Interviewer: The target is the putative N-acetyltransferase YjaB: MNKGDIRRAQVADAPAMARIVSDWEAATDWMPSIYGPEEIADMIREAMPEREMWVAGNPIEGYLSFDPKVNRVGGLYCRKTGAGLGKALMEKAKEGRDFIWLHTHEANEAAQRFYKREGFEEVSRHDGDIHKGLREVRMEWRR

The starting binder is a nanobody, numbered sequentially rather than by an antibody scheme: QVQLQESGGGLVQPGGSLRLSCAASGTVIKNFPMGWYRQAPGKERELVASIFGGGKTNYAESVEGRFTISRDNVKNTLYLQMNSLKPEDTAMYYCRDGYHDSWGQGTQVTVSS

Where do they meet?

Designer: The nanobody surrounds the target loop bearing Ile130, while its CDR3 reaches strand residues including Asp67, Arg72 and His103. Every structure and change in binding here is computed, not measured.

Interviewer: Assume binder asparagine 58 goes to isoleucine and glycine 98 to leucine. Is binding predicted to drop?

Designer: Yes, and no reliable pose emerges. Asn58 in CDR2 only grazed target His131, and Gly98 in CDR3 grazed His103 and Ile130. Leucine may crowd that spot, but neither substitution is isolated.

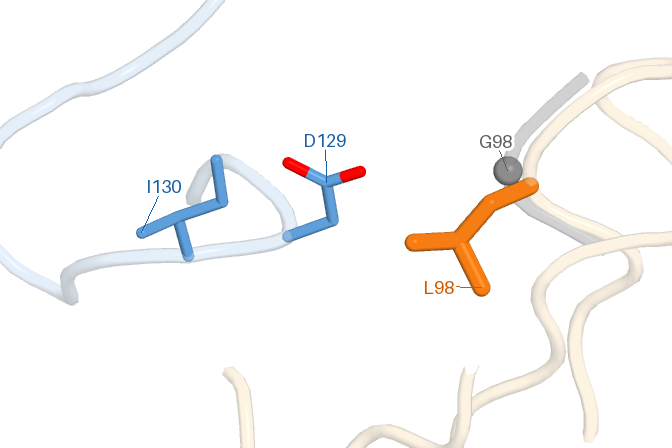
Glycine 98 to leucine near target Asp129 and Ile130, with the old side chain gray, the new orange and target residues blue. Each close-up shows one of several predicted models, with close polar atoms joined by dashes; a bond that most other predictions lack is treated as absent in the text.

Interviewer: Which way does affinity move with aspartate 101 to glutamate?

Designer: Downward, in the prediction, with the pose uncertain. This CDR3 aspartate lay against target Trp101, hydrogen-bonded to His103 and paired with Arg138. Glutamate keeps the charge, so its extra length probably matters.

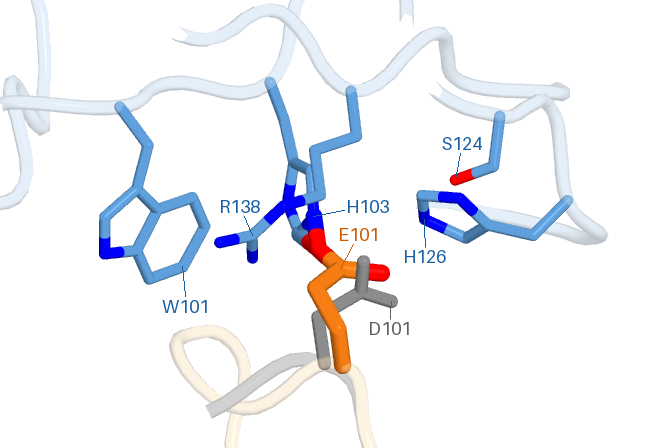
Aspartate 101 to glutamate near target Trp101, His103 and Arg138.

Interviewer: Does it attach better with phenylalanine 52 to tryptophan plus glycine 98 to leucine?

Designer: No, less well is the prediction, without a dependable structure. Phe52 in CDR2 rested on target Ile130 and His131. Both variants with Leu98 fare worse, so tryptophan cannot be judged alone.

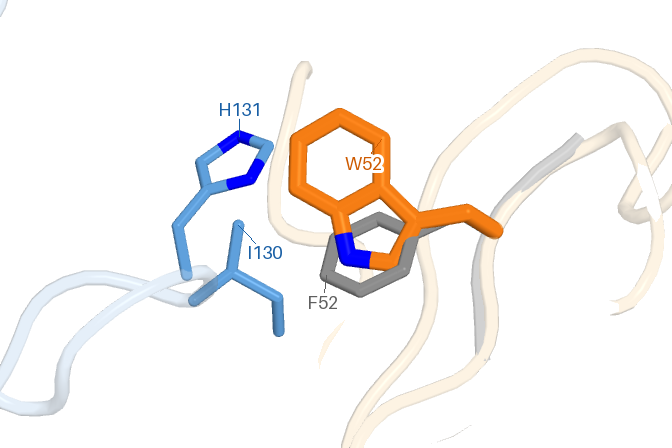
Phenylalanine 52 to tryptophan, overlaid on the earlier pose, near target Ile130 and His131.

Interviewer: Better or worse after lysine 56 to arginine?

Designer: Neither; predicted binding is similar. This CDR2 lysine leaned on target Tyr35, which arginine only brushes, and binder Tyr37 loses its hydrogen bond to Ile130. The starting sequence remains the working design.

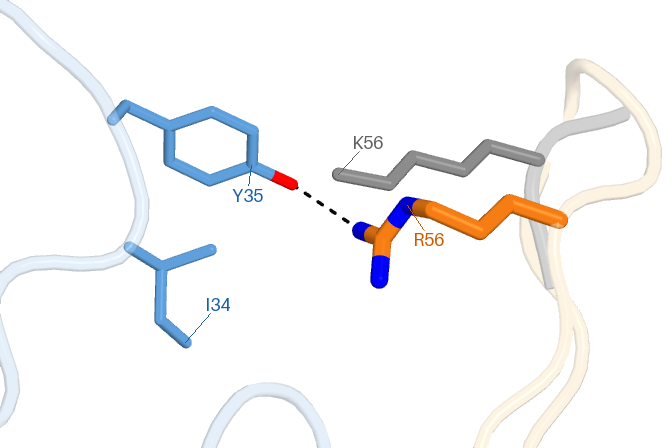
Lysine 56 to arginine near target Ile34 and Tyr35.

Interviewer: Your verdict on arginine 96 to glycine: tighter, looser or the same?

Designer: Looser, as modelled, with no settled pose. Arg96 in CDR3 hydrogen-bonded to target His126 and formed a salt bridge with Glu136. Glycine has no side chain to do either.

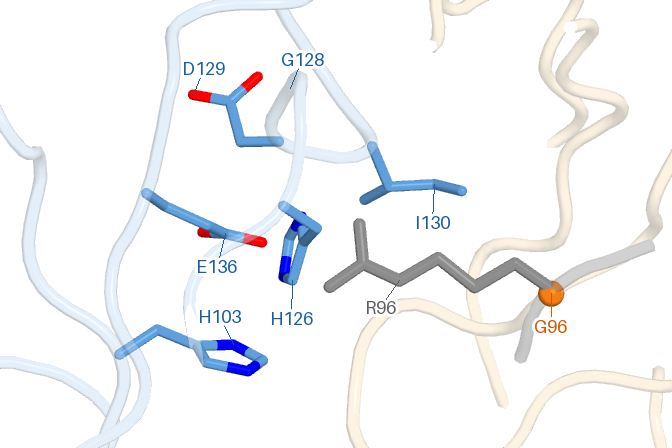
Arginine 96 to glycine, overlaid on the earlier pose, near target His126 and Glu136.

Interviewer: Suppose arginine 96 goes to leucine instead. Is binding predicted to fall?

Designer: Yes, and placement is again uncertain. Leucine offers bulk but no charge or side-chain hydrogen bonds, suggesting that filling the space is not enough.

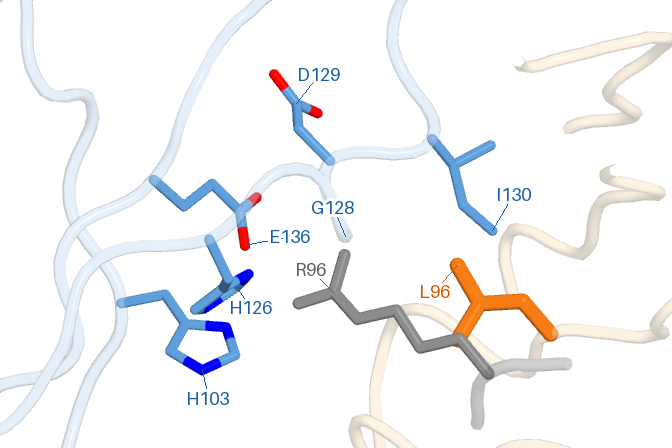
Arginine 96 to leucine near target His126 and Glu136.

Interviewer: Where does affinity go with proline 33 to threonine?

Designer: It is predicted to stay put. This CDR1 position trades contact with target Ile130 for Asp129, while framework Tyr37 shifts toward Asp127 and Asp129. The exchanges apparently balance, and proline stays.

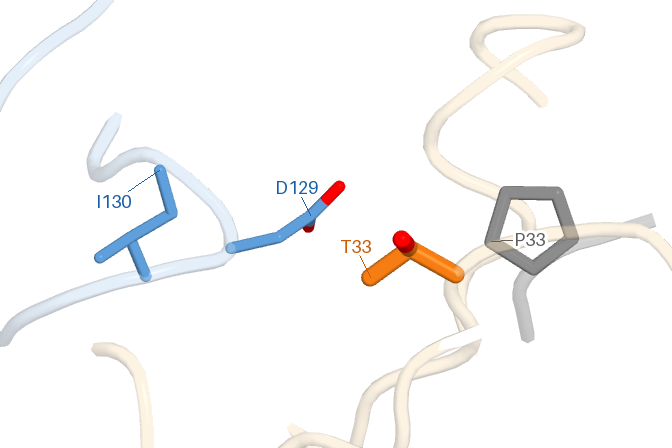
Proline 33 to threonine near target Asp129 and Ile130.

Interviewer: Is attachment better after phenylalanine 52 to threonine with arginine 96 to valine?

Designer: No, it is predicted to be poorer, and the pose is unresolved. The ring against target Ile130 and His131 goes, as does the charge facing Glu136. Given the other Arg96 variants, that second loss might suffice.

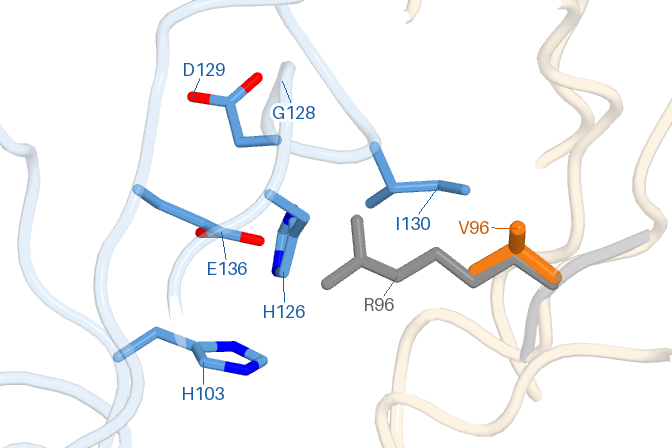
Arginine 96 to valine, overlaid on the earlier pose, near target His126 and Glu136.

Interviewer: Would tyrosine 99 to tryptophan bind better or worse?

Designer: About the same, by prediction. Tryptophan preserves this CDR3 position's contacts with target Arg51, Asp67 and Arg72, adding Gly74 and a backbone hydrogen bond to Arg72. The extra contact brings no evident benefit, so it is not kept.

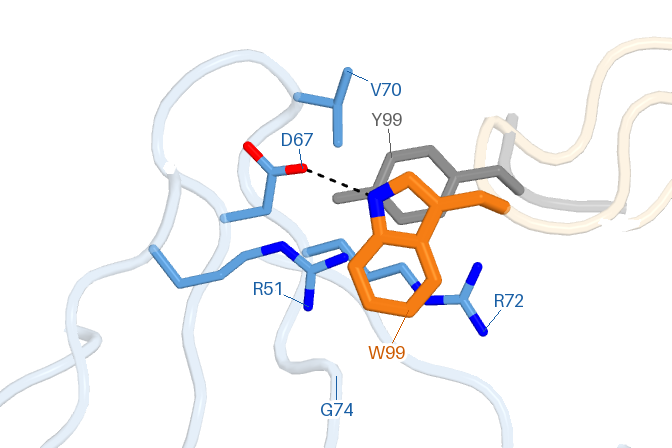
Tyrosine 99 to tryptophan near target Arg51, Asp67, Arg72 and Gly74.

Interviewer: And the verdict on serine 50 to phenylalanine with aspartate 101 to serine?

Designer: Predicted looser, with no trustworthy pose. Ser50 in CDR2 hydrogen-bonded to the backbone of target Ile130, which a phenyl ring cannot do, and Ser101 has no charge for Arg138. Either could be responsible.

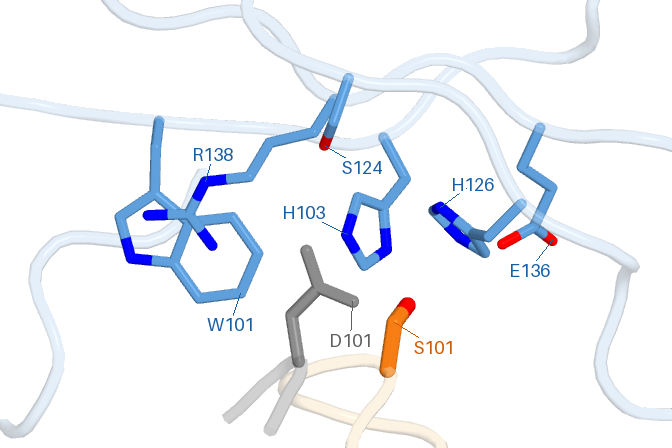
Aspartate 101 to serine near target Trp101, His103 and Arg138.

Interviewer: Assume glycine 54 to asparagine and tyrosine 99 to phenylalanine. Is binding predicted to drop?

Designer: No, it is predicted to rise, and this becomes the working design. Gly54 in CDR2 had no steady partner; asparagine hydrogen-bonds to the backbone of target Ile34 and meets Tyr35 and Glu39. Lacking the hydroxyl, Phe99 gives up Asp67 and settles against Ala47 and Arg51, with backbone hydrogen bonds to Arg51 and Arg72.

Elsewhere, binder Arg45 pairs with target Asp127 and binder His100 bonds to Glu50, while Arg96 loses its salt bridge. The interface rearranges, and the credit cannot be divided.

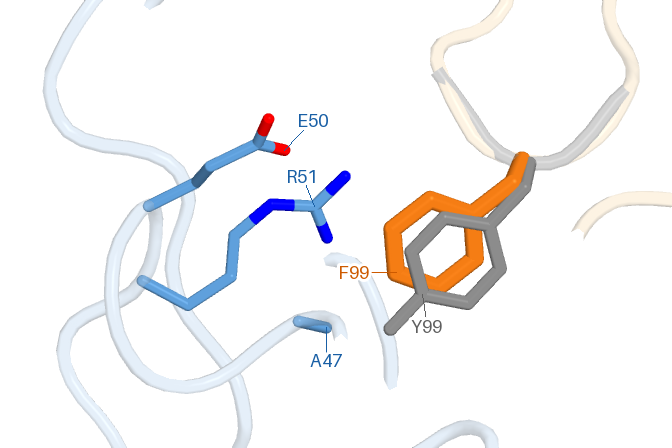
Tyrosine 99 to phenylalanine, with the old binder overlaid on the new pose, near target Ala47, Glu50 and Arg51.

Interviewer: Which direction with phenylalanine 32 to arginine?

Designer: Upward, in the model, so it is carried forward. Phe32 in CDR1 hardly reached target Glu46. Arginine forms a salt bridge with Glu50, which binder His100 releases; a positive charge plausibly suits this acidic helix. Binder Arg96 also regains Glu136, and the Gly26 backbone bonds to target Lys69.

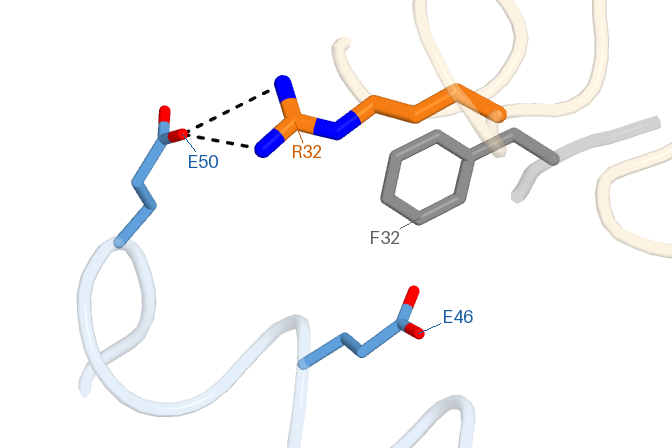
Phenylalanine 32 to arginine near target Glu46 and Glu50.

Interviewer: Does methionine 34 to leucine make it attach better?

Designer: No, it is expected to bind about as before. Either side chain at this CDR1 position only skims target Ile130. Methionine stays.

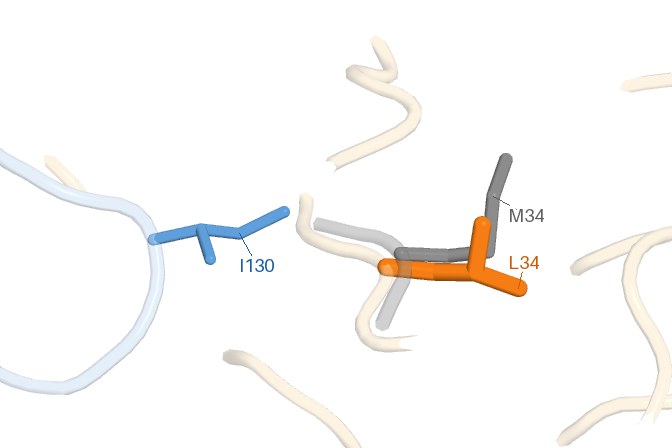
Methionine 34 to leucine near target Ile130.

Interviewer: Better or worse after asparagine 31 to tyrosine and phenylalanine 99 to tyrosine?

Designer: Much worse, the prediction says. Tyr31 in CDR1 makes fuller contact with target Glu46, but Tyr99 loses Ala47, Glu50 and the backbone bond to Arg51. Binder Arg32's salt bridge and the contacts of Gly26 and His100 with target Lys69 also go. The hydroxyl may fit this pose poorly, though Tyr31 could equally be the cause.

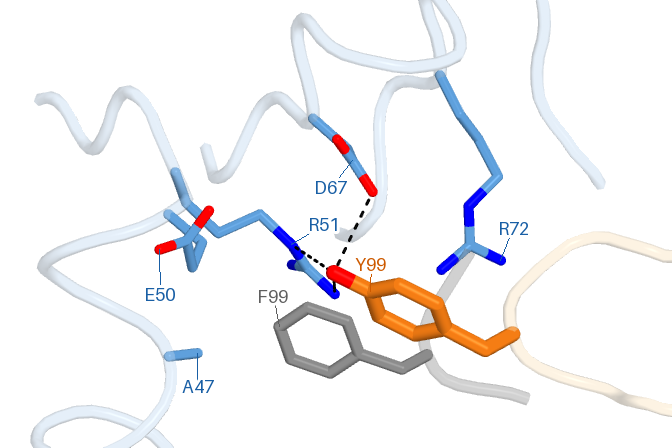
Phenylalanine 99 to tyrosine near target Ala47, Glu50 and Arg51.

Interviewer: Tighter, looser or the same with arginine 32 to leucine and glycine 35 to arginine?

Designer: Far looser by prediction, with no convincing pose. Leucine cannot pair with target Glu50, and a long, charged side chain replaces a CDR1 glycine that just reached Ile130. Lost attraction and crowding are both plausible.

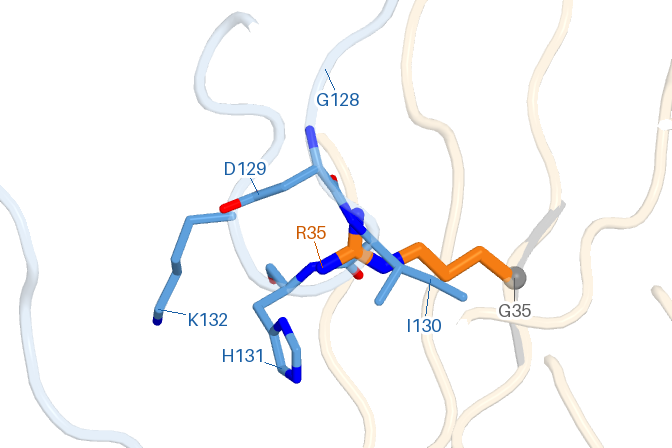
Glycine 35 to arginine, overlaid on the earlier pose, near target Asp129, Ile130 and His131.

Interviewer: Suppose asparagine 54 goes to leucine and histidine 100 to arginine. Is binding predicted to fall?

Designer: Yes, sharply, and the pose becomes uncertain. Leucine cannot keep Asn54's hydrogen bond to target Glu39. His100 in CDR3 bonded to Asp67 and nestled against Lys69 and Val70; arginine might be repelled by Lys69 and Arg72. The two effects cannot be separated.

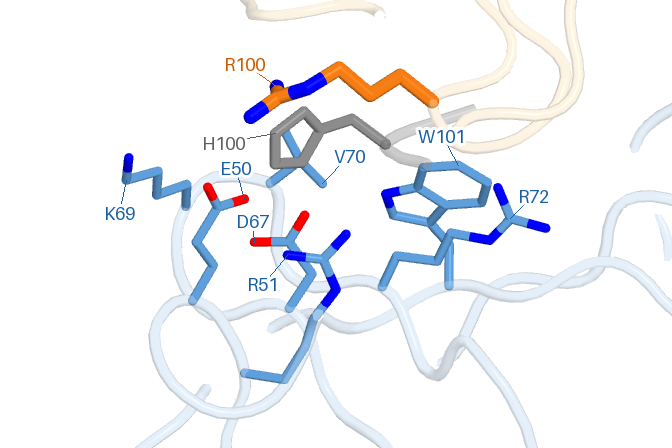
Histidine 100 to arginine near target Asp67, Lys69, Val70 and Arg72.

Interviewer: Which way does affinity move with phenylalanine 52 to tryptophan alone?

Designer: Strongly upward, as computed, and it is kept. Tryptophan retains the contacts with target Ile34, Tyr35 and His131, reaches Lys132 and hydrogen-bonds to the His131 backbone. Binder Pro33 gains His131 too. The larger ring and its NH donor likely help. Its earlier poor showing may reflect Leu98 or the different surrounding residues.

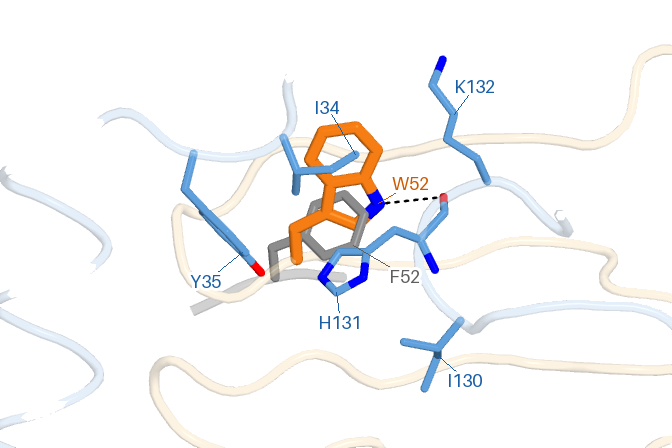
Phenylalanine 52 to tryptophan near target Ile34, Tyr35, His131 and Lys132.

Interviewer: Which design comes out best overall?

Designer: The one combining Arg32, Trp52, Asn54 and Phe99, predicted to bind far better than the start, with a confidently modelled interface: QVQLQESGGGLVQPGGSLRLSCAASGTVIKNRPMGWYRQAPGKERELVASIWGNGKTNYAESVEGRFTISRDNVKNTLYLQMNSLKPEDTAMYYCRDGFHDSWGQGTQVTVSS

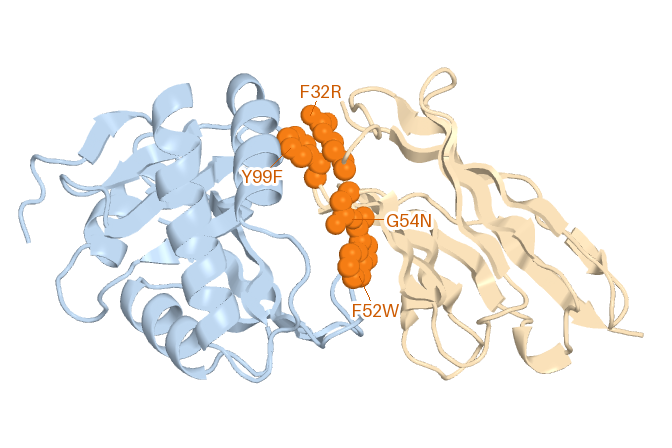
The final complex, with the target pale blue, the binder pale orange and side chains differing from the start as orange spheres.

Interviewer: What does this target want from a binder?

Designer: The predictions favor hydrogen bonds to the backbone of its Gly128 to His131 loop, supplied by binder Tyr37, Ser50, Trp52, Asn58 and Arg96. They favor a large aromatic donor at position 52, and arginines at 32 and 96 facing target Glu50 and Glu136. Polar Asn54 beside target Glu39 and Phe99 against the Ala47 to Arg51 helix are favored as a pair. Binder His100 and Asp101 hold the strands through target Asp67 and His103.

They disfavor removing Arg96 or lengthening Asp101. Bulk at binder positions 35, 50 and 98 also looks risky, though that evidence comes only from paired substitutions.